# Shaping a minibinder interface against a DUF1579 protein

The target is a DUF1579 domain-containing protein from Microbacterium: MAPDQRYASLLGDWSGDEELFATAWTAAGSARGALTVEPGPDGILLDYVEMQDAGHLIAHGVVCAAGFWWFDSYGFVPETPGTAVWEGDELVLDRRSARGRTIMRLRRDGERLAIELDTAAPPDAEPAPLMRGTYTRQGG

The starting minibinder has 86 residues: GIPTLVIDIPEAAFAGGPEKRRARLKTIISSFEQQIKALEETEDDEIQVVLKVSGSPPSENPVNVSKKELDALKEFLELLKQRLAQ

Computed backbone of the complex, before any changes:
Amino acid sequence: MAPDQRYASLLGDWSGDEELFATAWTAAGSARGALTVEPGPDGILLDYVEMQDAGHLIAHGVVCAAGFWWFDSYGFVPETPGTAVWEGDELVLDRRSARGRTIMRLRRDGERLAIELDTAAPPDAEPAPLMRGTYTRQGG
Amino acid sequence: GIPTLVIDIPEAAFAGGPEKRRARLKTIISSFEQQIKALEETEDDEIQVVLKVSGSPPSENPVNVSKKELDALKEFLELLKQRLAQ
């Protein structure tokens, strides 16, 4: 099966300012994020770096037909592979563990990449904002 | 109280770009390995994990990790190592 052509809209090296909301995982505040999106075998590979005053996060994500895997420096372990679903031109990446659920949304908006994270703890609770960011392409 | 594991992340791991992916994966692997070791060594039911970059204060928001997650951490670590090895 050929990969979804909409993945091409997300490819690149992106960075931008982030608004962080108070949650079980983070204090409210601001941060700087960088996201590299590269082609994978039937999807994309994600490399994410976030810097903030209270802490730092690095992560690697794999999006493919079989699911969504996320590996980060806090060592979250999902119960199962997450899911990747296109809702129009927005890629929705949903991962769940016993401690919580995080939903990442990626959407190309002209020259920018919109990135939103919502989280729920416990995982069945109503999701609430975790991060909102609008990234621009890094110079080459 | 609950023991705190401080995981030191090298500043180089925050360098952007695809050429640093392997270094980032190795850092994540090290974090899993340290958490597993700390969970195995503690008498408590959980640990707190705090990330730190050299020269900066530790994160203000620790994350609790339970011994109940120990087997899952070990399994996921093996998947992560396979990802690094291709």

The site spans several target strands and their adjoining loops. Binder helix 1 lies across target I58, H60 and F71, with acidic target E38 and D47 near one end and the target's S73 to P78 loop near the other. Helix 2 and two binder strands also meet that loop. Residues belong to the binder unless assigned to the target.

All structures and binding effects here are computed, not measured, and may be mistaken. Each design is compared with the parent sequence, the best so far.

## 1. L51->N

With L51->N, the modelled interaction gets stronger. On strand 2, leucine simply rests against target S73 and Y74. Asparagine keeps those contacts and adds hydrogen bonds to target S73 and the backbone of target H56, suggesting that a small amide suits these polar surroundings. This design becomes the parent sequence.

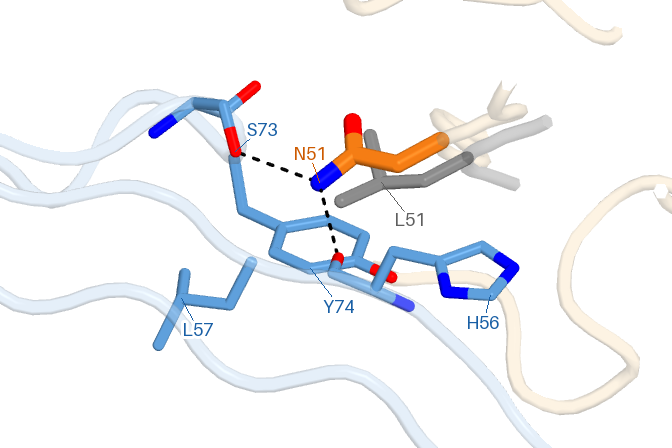
L51->N beside target H56, S73 and Y74, with the old side chain gray, the new one orange and target residues blue. Here and below, any dashes link polar atoms that lie close in one sampled model; the text follows the consensus of the predictions, so the two can differ.

## 2. F32->Y

F32->Y ranks far worse than the parent sequence. The helix 1 phenylalanine lies against target G75 and V77, while the tyrosine variant cannot be placed reliably on the target. The added hydroxyl may be hard to accommodate in this background.

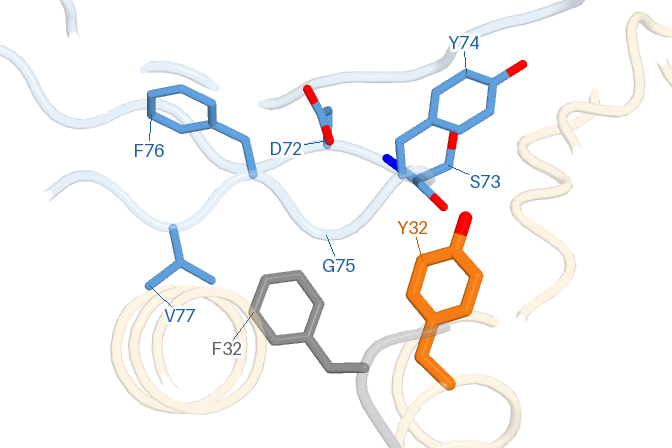
F32->Y near target G75, F76 and V77, with the variant overlaid on the parent complex.

## 3. R21->P

R21->P is predicted to destabilize the complex. In helix 1, arginine forms salt bridges with target E38 and D47 and contacts target H60. Proline hardly reaches the two acids and may also distort the helix. A new salt bridge from K20 to target D13 apparently cannot compensate.

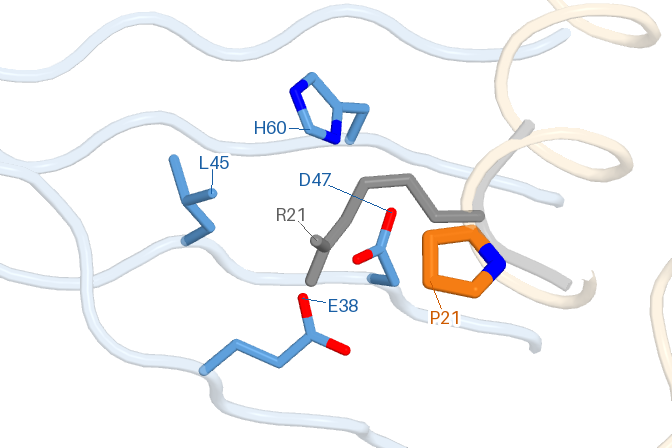
R21->P with target E38, D47 and H60.

## 4. P57->A

P57->A leaves the ranking about the same. Neither proline nor alanine makes a lasting target contact from this loop position. The hydrogen bond from S59 to target Y74 disappears at little apparent cost, and the parent sequence is kept.

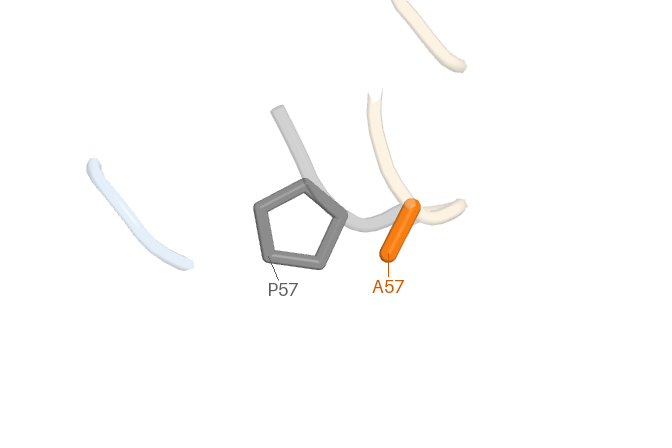
P57->A, with no target residue close enough to show.

## 5. A13->M/V49->R/K52->L/V65->D

The combination A13->M/V49->R/K52->L/V65->D scores far below the parent sequence. Beforehand, strand residue V49 contacts target Y74, and V65 grazes target Y74 and R99. Loop residue A13 skims target V49 and I58, while K52 has no regular partner. The variant has no dependable bound arrangement. Replacing two strand valines with charged residues could disturb the fold or interface, but no substitution is tested alone.

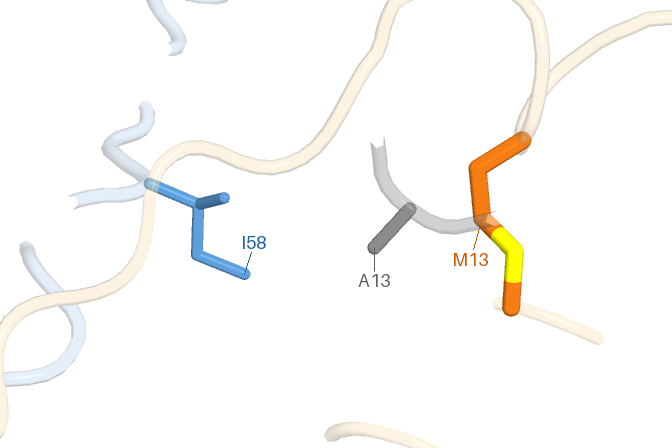
A13->M near target I58, with the variant overlaid on the parent complex.

## 6. N51->W

The modelled interaction gets weaker with N51->W. Tryptophan still lies against target S73 and Y74 and hydrogen-bonds to the backbone of the former, but the bond to target H56 is gone. So is the backbone link from E60 to target A54. The bulky ring probably unsettles this edge of the interface.

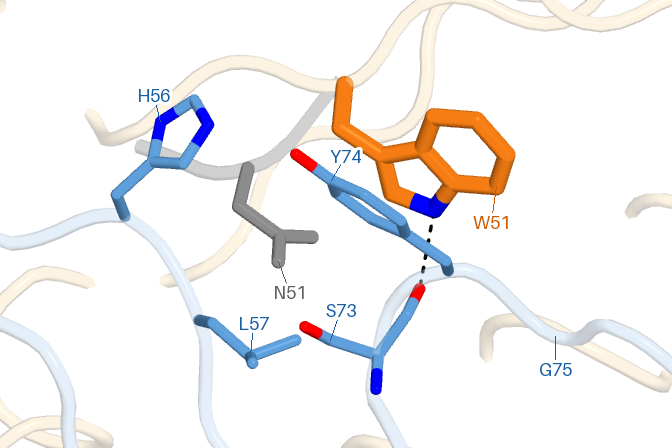
N51->W among target H56, S73 and Y74.

## 7. A13->E/R24->V/F32->L/V53->K

A13->E/R24->V/F32->L/V53->K ranks worse. Position 13 loses its faint contacts. In helix 1, position 24 exchanges target D47 for target H60, and position 32 leaves target G75 and V77 to brush target F71. Loop residue K53 keeps valine's contact with target H56, bonds to its backbone and reaches target I58 and S73. The whole binder sits differently, so the loss cannot be assigned to one substitution.

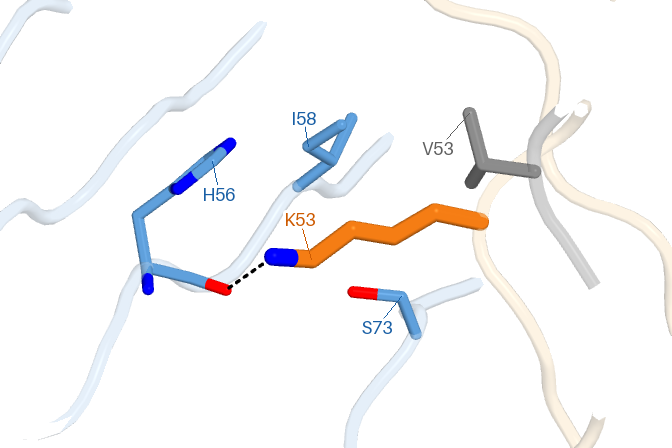
V53->K with target H56, I58 and S73, the parent binder overlaid on the new placement.

## 8. T27->W/S31->R/Q35->Y/V53->T

Together, T27->W/S31->R/Q35->Y/V53->T are predicted to destabilize the complex greatly. In the parent sequence, T27 meets target I58, S31 hydrogen-bonds to the target S73 backbone, Q35 lightly touches the same loop, and V53 meets target H56. No convincing placement emerges for the variant. Three larger side chains on the binding face of helix 1 may crowd it, though their separate effects are unknown.

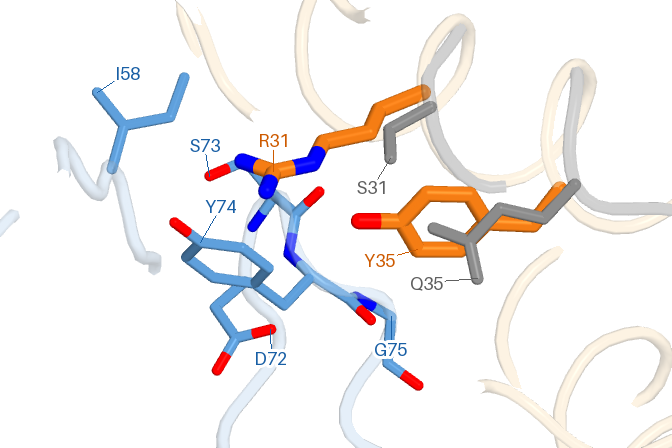
S31->R/Q35->Y near target S73, Y74 and G75, with the variant overlaid on the parent complex.

## 9. R21->S/N51->Q/E60->M/N64->Y

This design, R21->S/N51->Q/E60->M/N64->Y, scores below the parent sequence. Q51 reproduces asparagine's contacts. Loop residue M60 and strand residue Y64 preserve backbone hydrogen bonds to target A54 and R99, respectively, and M60 also reaches target A27. S21 replaces the salt bridges with a hydrogen bond to target D47. That lost charge pairing is a plausible cause, consistent with design 3, but it is not isolated here.

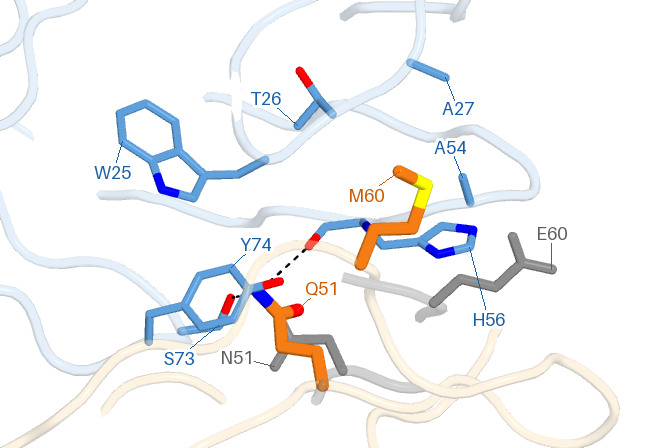
N51->Q/E60->M with target A27, A54, H56, S73 and Y74.

## 10. I28->Q

I28->Q makes the modelled interaction much weaker. Isoleucine projects from helix 1 into the middle of the site, against target I58, A59, F71 and D72. With glutamine, the binder's position becomes uncertain. Burying an amide on this largely nonpolar patch probably costs hydrogen bonds to water without replacing them.

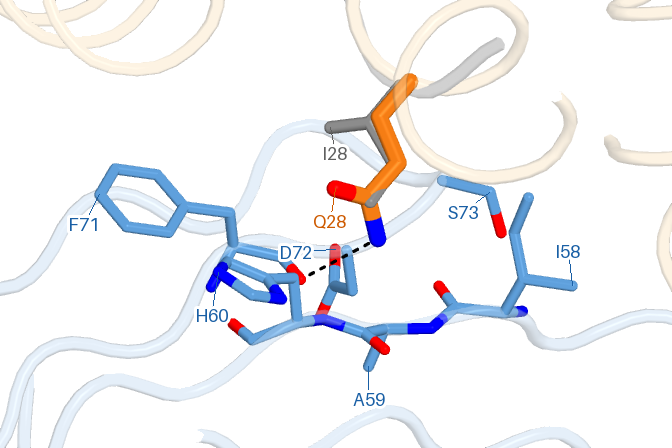
I28->Q with target I58, A59, F71 and D72.

## 11. F14->M/F32->Y/L80->A/R83->Q

F14->M/F32->Y/L80->A/R83->Q ranks better and becomes the parent sequence. Loop residue M14 keeps contact with target V49 and M51 but releases target I58, while Y32 stays on target G75 and V77. In helix 2, A80 still touches target F71, and position 83 trades target L45 and H60, including a hydrogen bond, for target V62 and F71. G17 and P18 gain contacts with target T36.

F32->Y alone ranks far worse in design 2, so its effect appears to depend on context. The smaller helix 2 residues might give it room, but the credit belongs to the group.

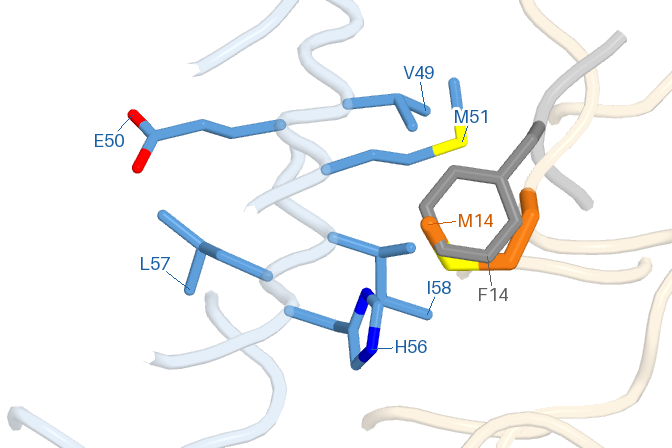
F14->M beside target V49, M51 and I58.

## 12. S59->A

S59->A scores about level with the parent sequence and is not carried forward. The loop serine hydrogen-bonds to target Y74, whereas alanine rests against target G55. As in design 4, this hydrogen bond seems dispensable.

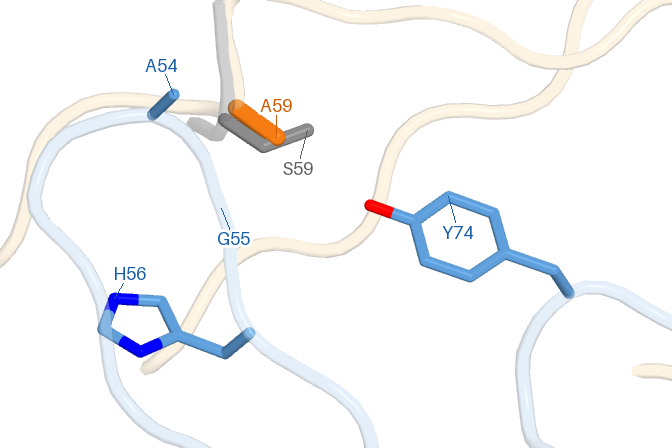
S59->A near target A54, G55 and Y74.

## 13. F76->H

With F76->H, the modelled interaction gets weaker. On binder helix 2, phenylalanine nestles against target W69, F71, V77 and P78. Histidine holds none of these contacts, and the binder shifts, separating A72 from target V77 and P18 from target T36. A polar ring may be a poor match for this hydrophobic cluster.

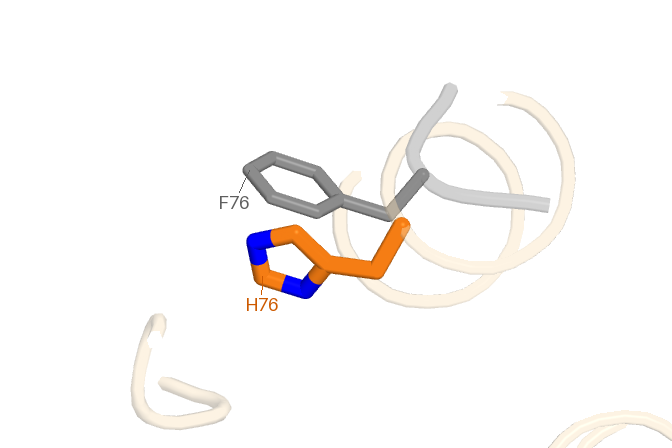
F76->H with the parent binder overlaid on the new placement and no target residue close enough to show.

## 14. N51->H

N51->H ranks worse. Histidine retains asparagine's contacts and adds a hydrogen bond to the target S73 backbone, but Q35 loses its bond to the target Y74 backbone. The ring may fit less comfortably than the small amide. An extra local bond need not improve the interface as a whole.

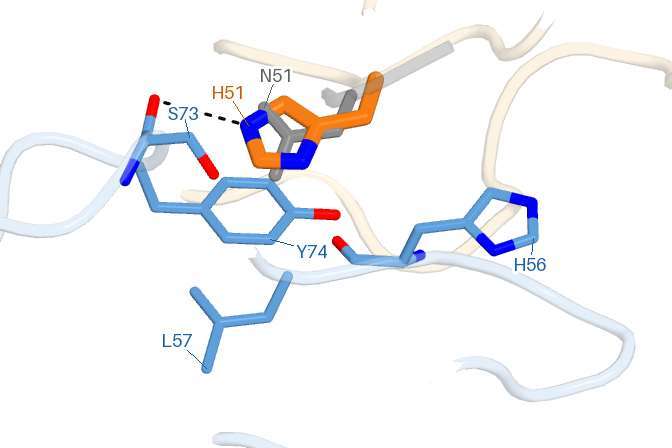
N51->H alongside target H56, S73 and Y74.

## 15. V49->M

The modelled interaction is essentially unchanged by V49->M. Both side chains reach target Y74 from strand 2. Elsewhere, Y32 gains a hydrogen bond to the target D72 backbone, while some contacts with target W69, Y74 and V77 lapse. These changes may offset one another, and the parent sequence stays.

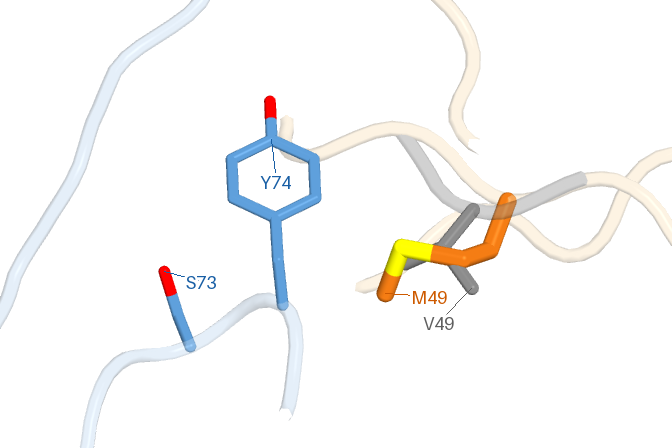
V49->M next to target S73 and Y74.

## 16. F76->S

F76->S is predicted to stabilize the complex greatly, and this design becomes the parent sequence. Serine gives up phenylalanine's close contacts, only grazing target F71, F76, V77 and P78. However, binder Y32 now lies against target F76 and hydrogen-bonds to its backbone.

Removing the ring plausibly lets Y32 settle against the target loop. That would also fit design 13, where histidine sacrifices hydrophobic character while keeping much of the bulk.

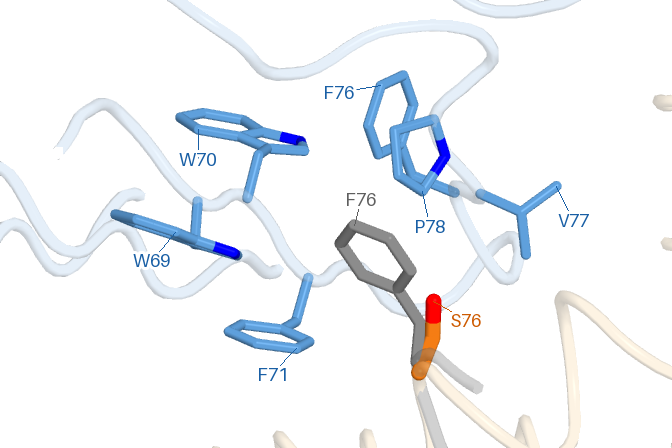
Binder F76->S with target W69, F71, F76, V77 and P78.

## 17. K52->F

K52->F scores far below the parent sequence. Neither side chain at this strand 2 position consistently touches the target, yet the binder adopts a different placement. Direct contacts do not explain the result.

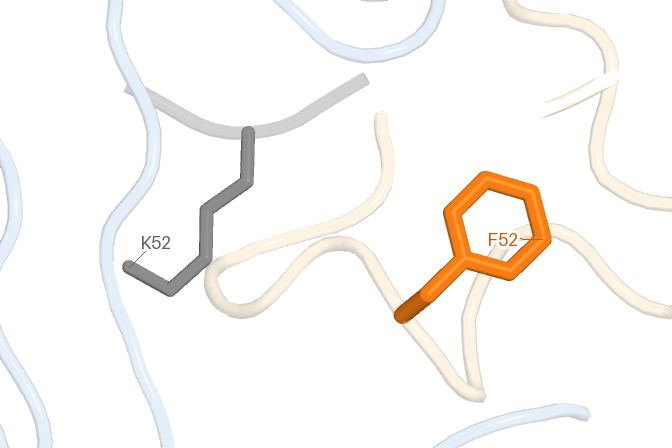
K52->F with the parent binder overlaid on the new placement and no target residue near enough to draw.

## 18. S66->W

With S66->W, the design ranks far worse. This strand 3 position lacks a stable target partner before and after, but the binding arrangement changes. The contacts again offer no explanation, although the large ring could disturb the binder's own structure.

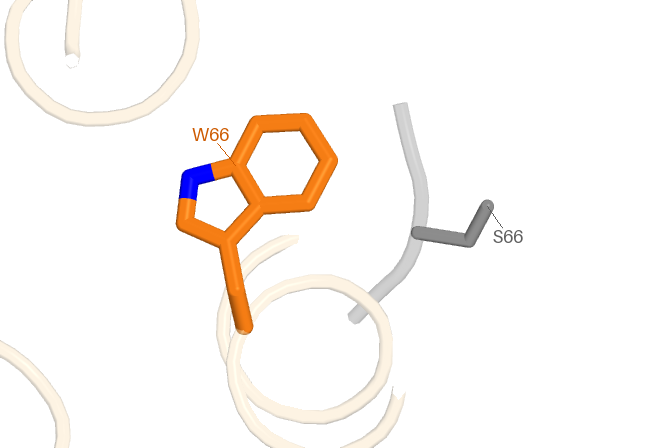
S66->W with the parent binder overlaid on the new placement and no target residue within range.

## 19. Q83->R

Q83->R makes the modelled interaction much weaker. Glutamine on helix 2 sits against target H60 and V62, whereas arginine finds no lasting partner and the binder docks differently. Earlier parent sequences accommodate R83, so the penalty probably depends on the other substitutions acquired since.

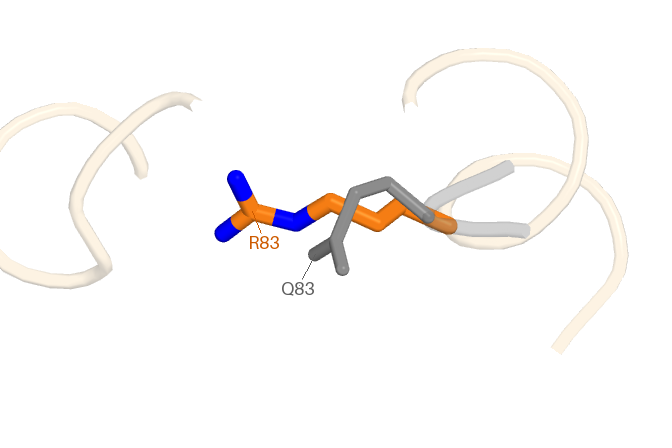
Q83->R with the parent binder overlaid on the new placement and no target residue close enough to draw.

## What the target wants from a binder

Design 16 is the best overall and ranks far better than the start: GIPTLVIDIPEAAMAGGPEKRRARLKTIISSYEQQIKALEETEDDEIQVVNKVSGSPPSENPVNVSKKELDALKESLELAKQQLAQ

It carries F14->M/F32->Y/L51->N/F76->S/L80->A/R83->Q, and its interface is predicted with confidence.

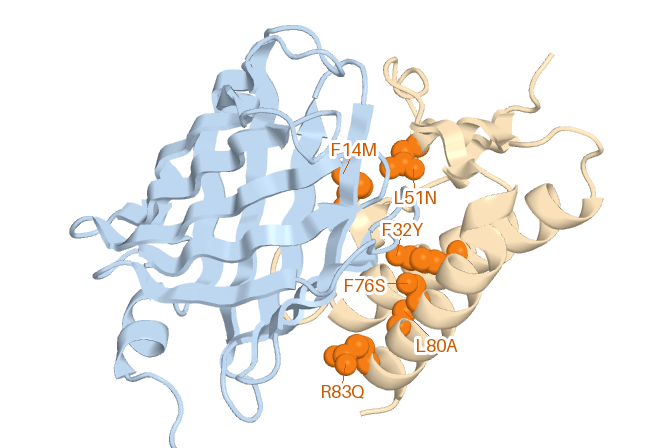
The final complex, with the target pale blue, the binder pale orange and side chains that differ from the start as orange spheres.

The predictions favor a hydrophobic center with well-placed polar groups around it. On helix 1, nonpolar I28 covers target I58 and F71, positively charged R21 and R24 engage the acidic patch at target E38 and D47, and S31 and Q35 bond to the target loop's backbone. On strand 2, the small amide of N51 suits target H56 and S73 better than leucine, histidine or tryptophan does.

Near target F71 and V77, the preferred residues come as a set: aromatic Y32, small S76 and A80, and neutral Q83 reaching toward target H60 and V62. Positions 49, 57 and 59 tolerate the mild substitutions tried.

The predictions argue against a polar residue at 28, loss of the positive charge at 21, rings at 51 and, within that preferred set, a ring at 76 or arginine at 83. They also disfavor large aromatics at 52 and 66, even though neither position steadily touches the target.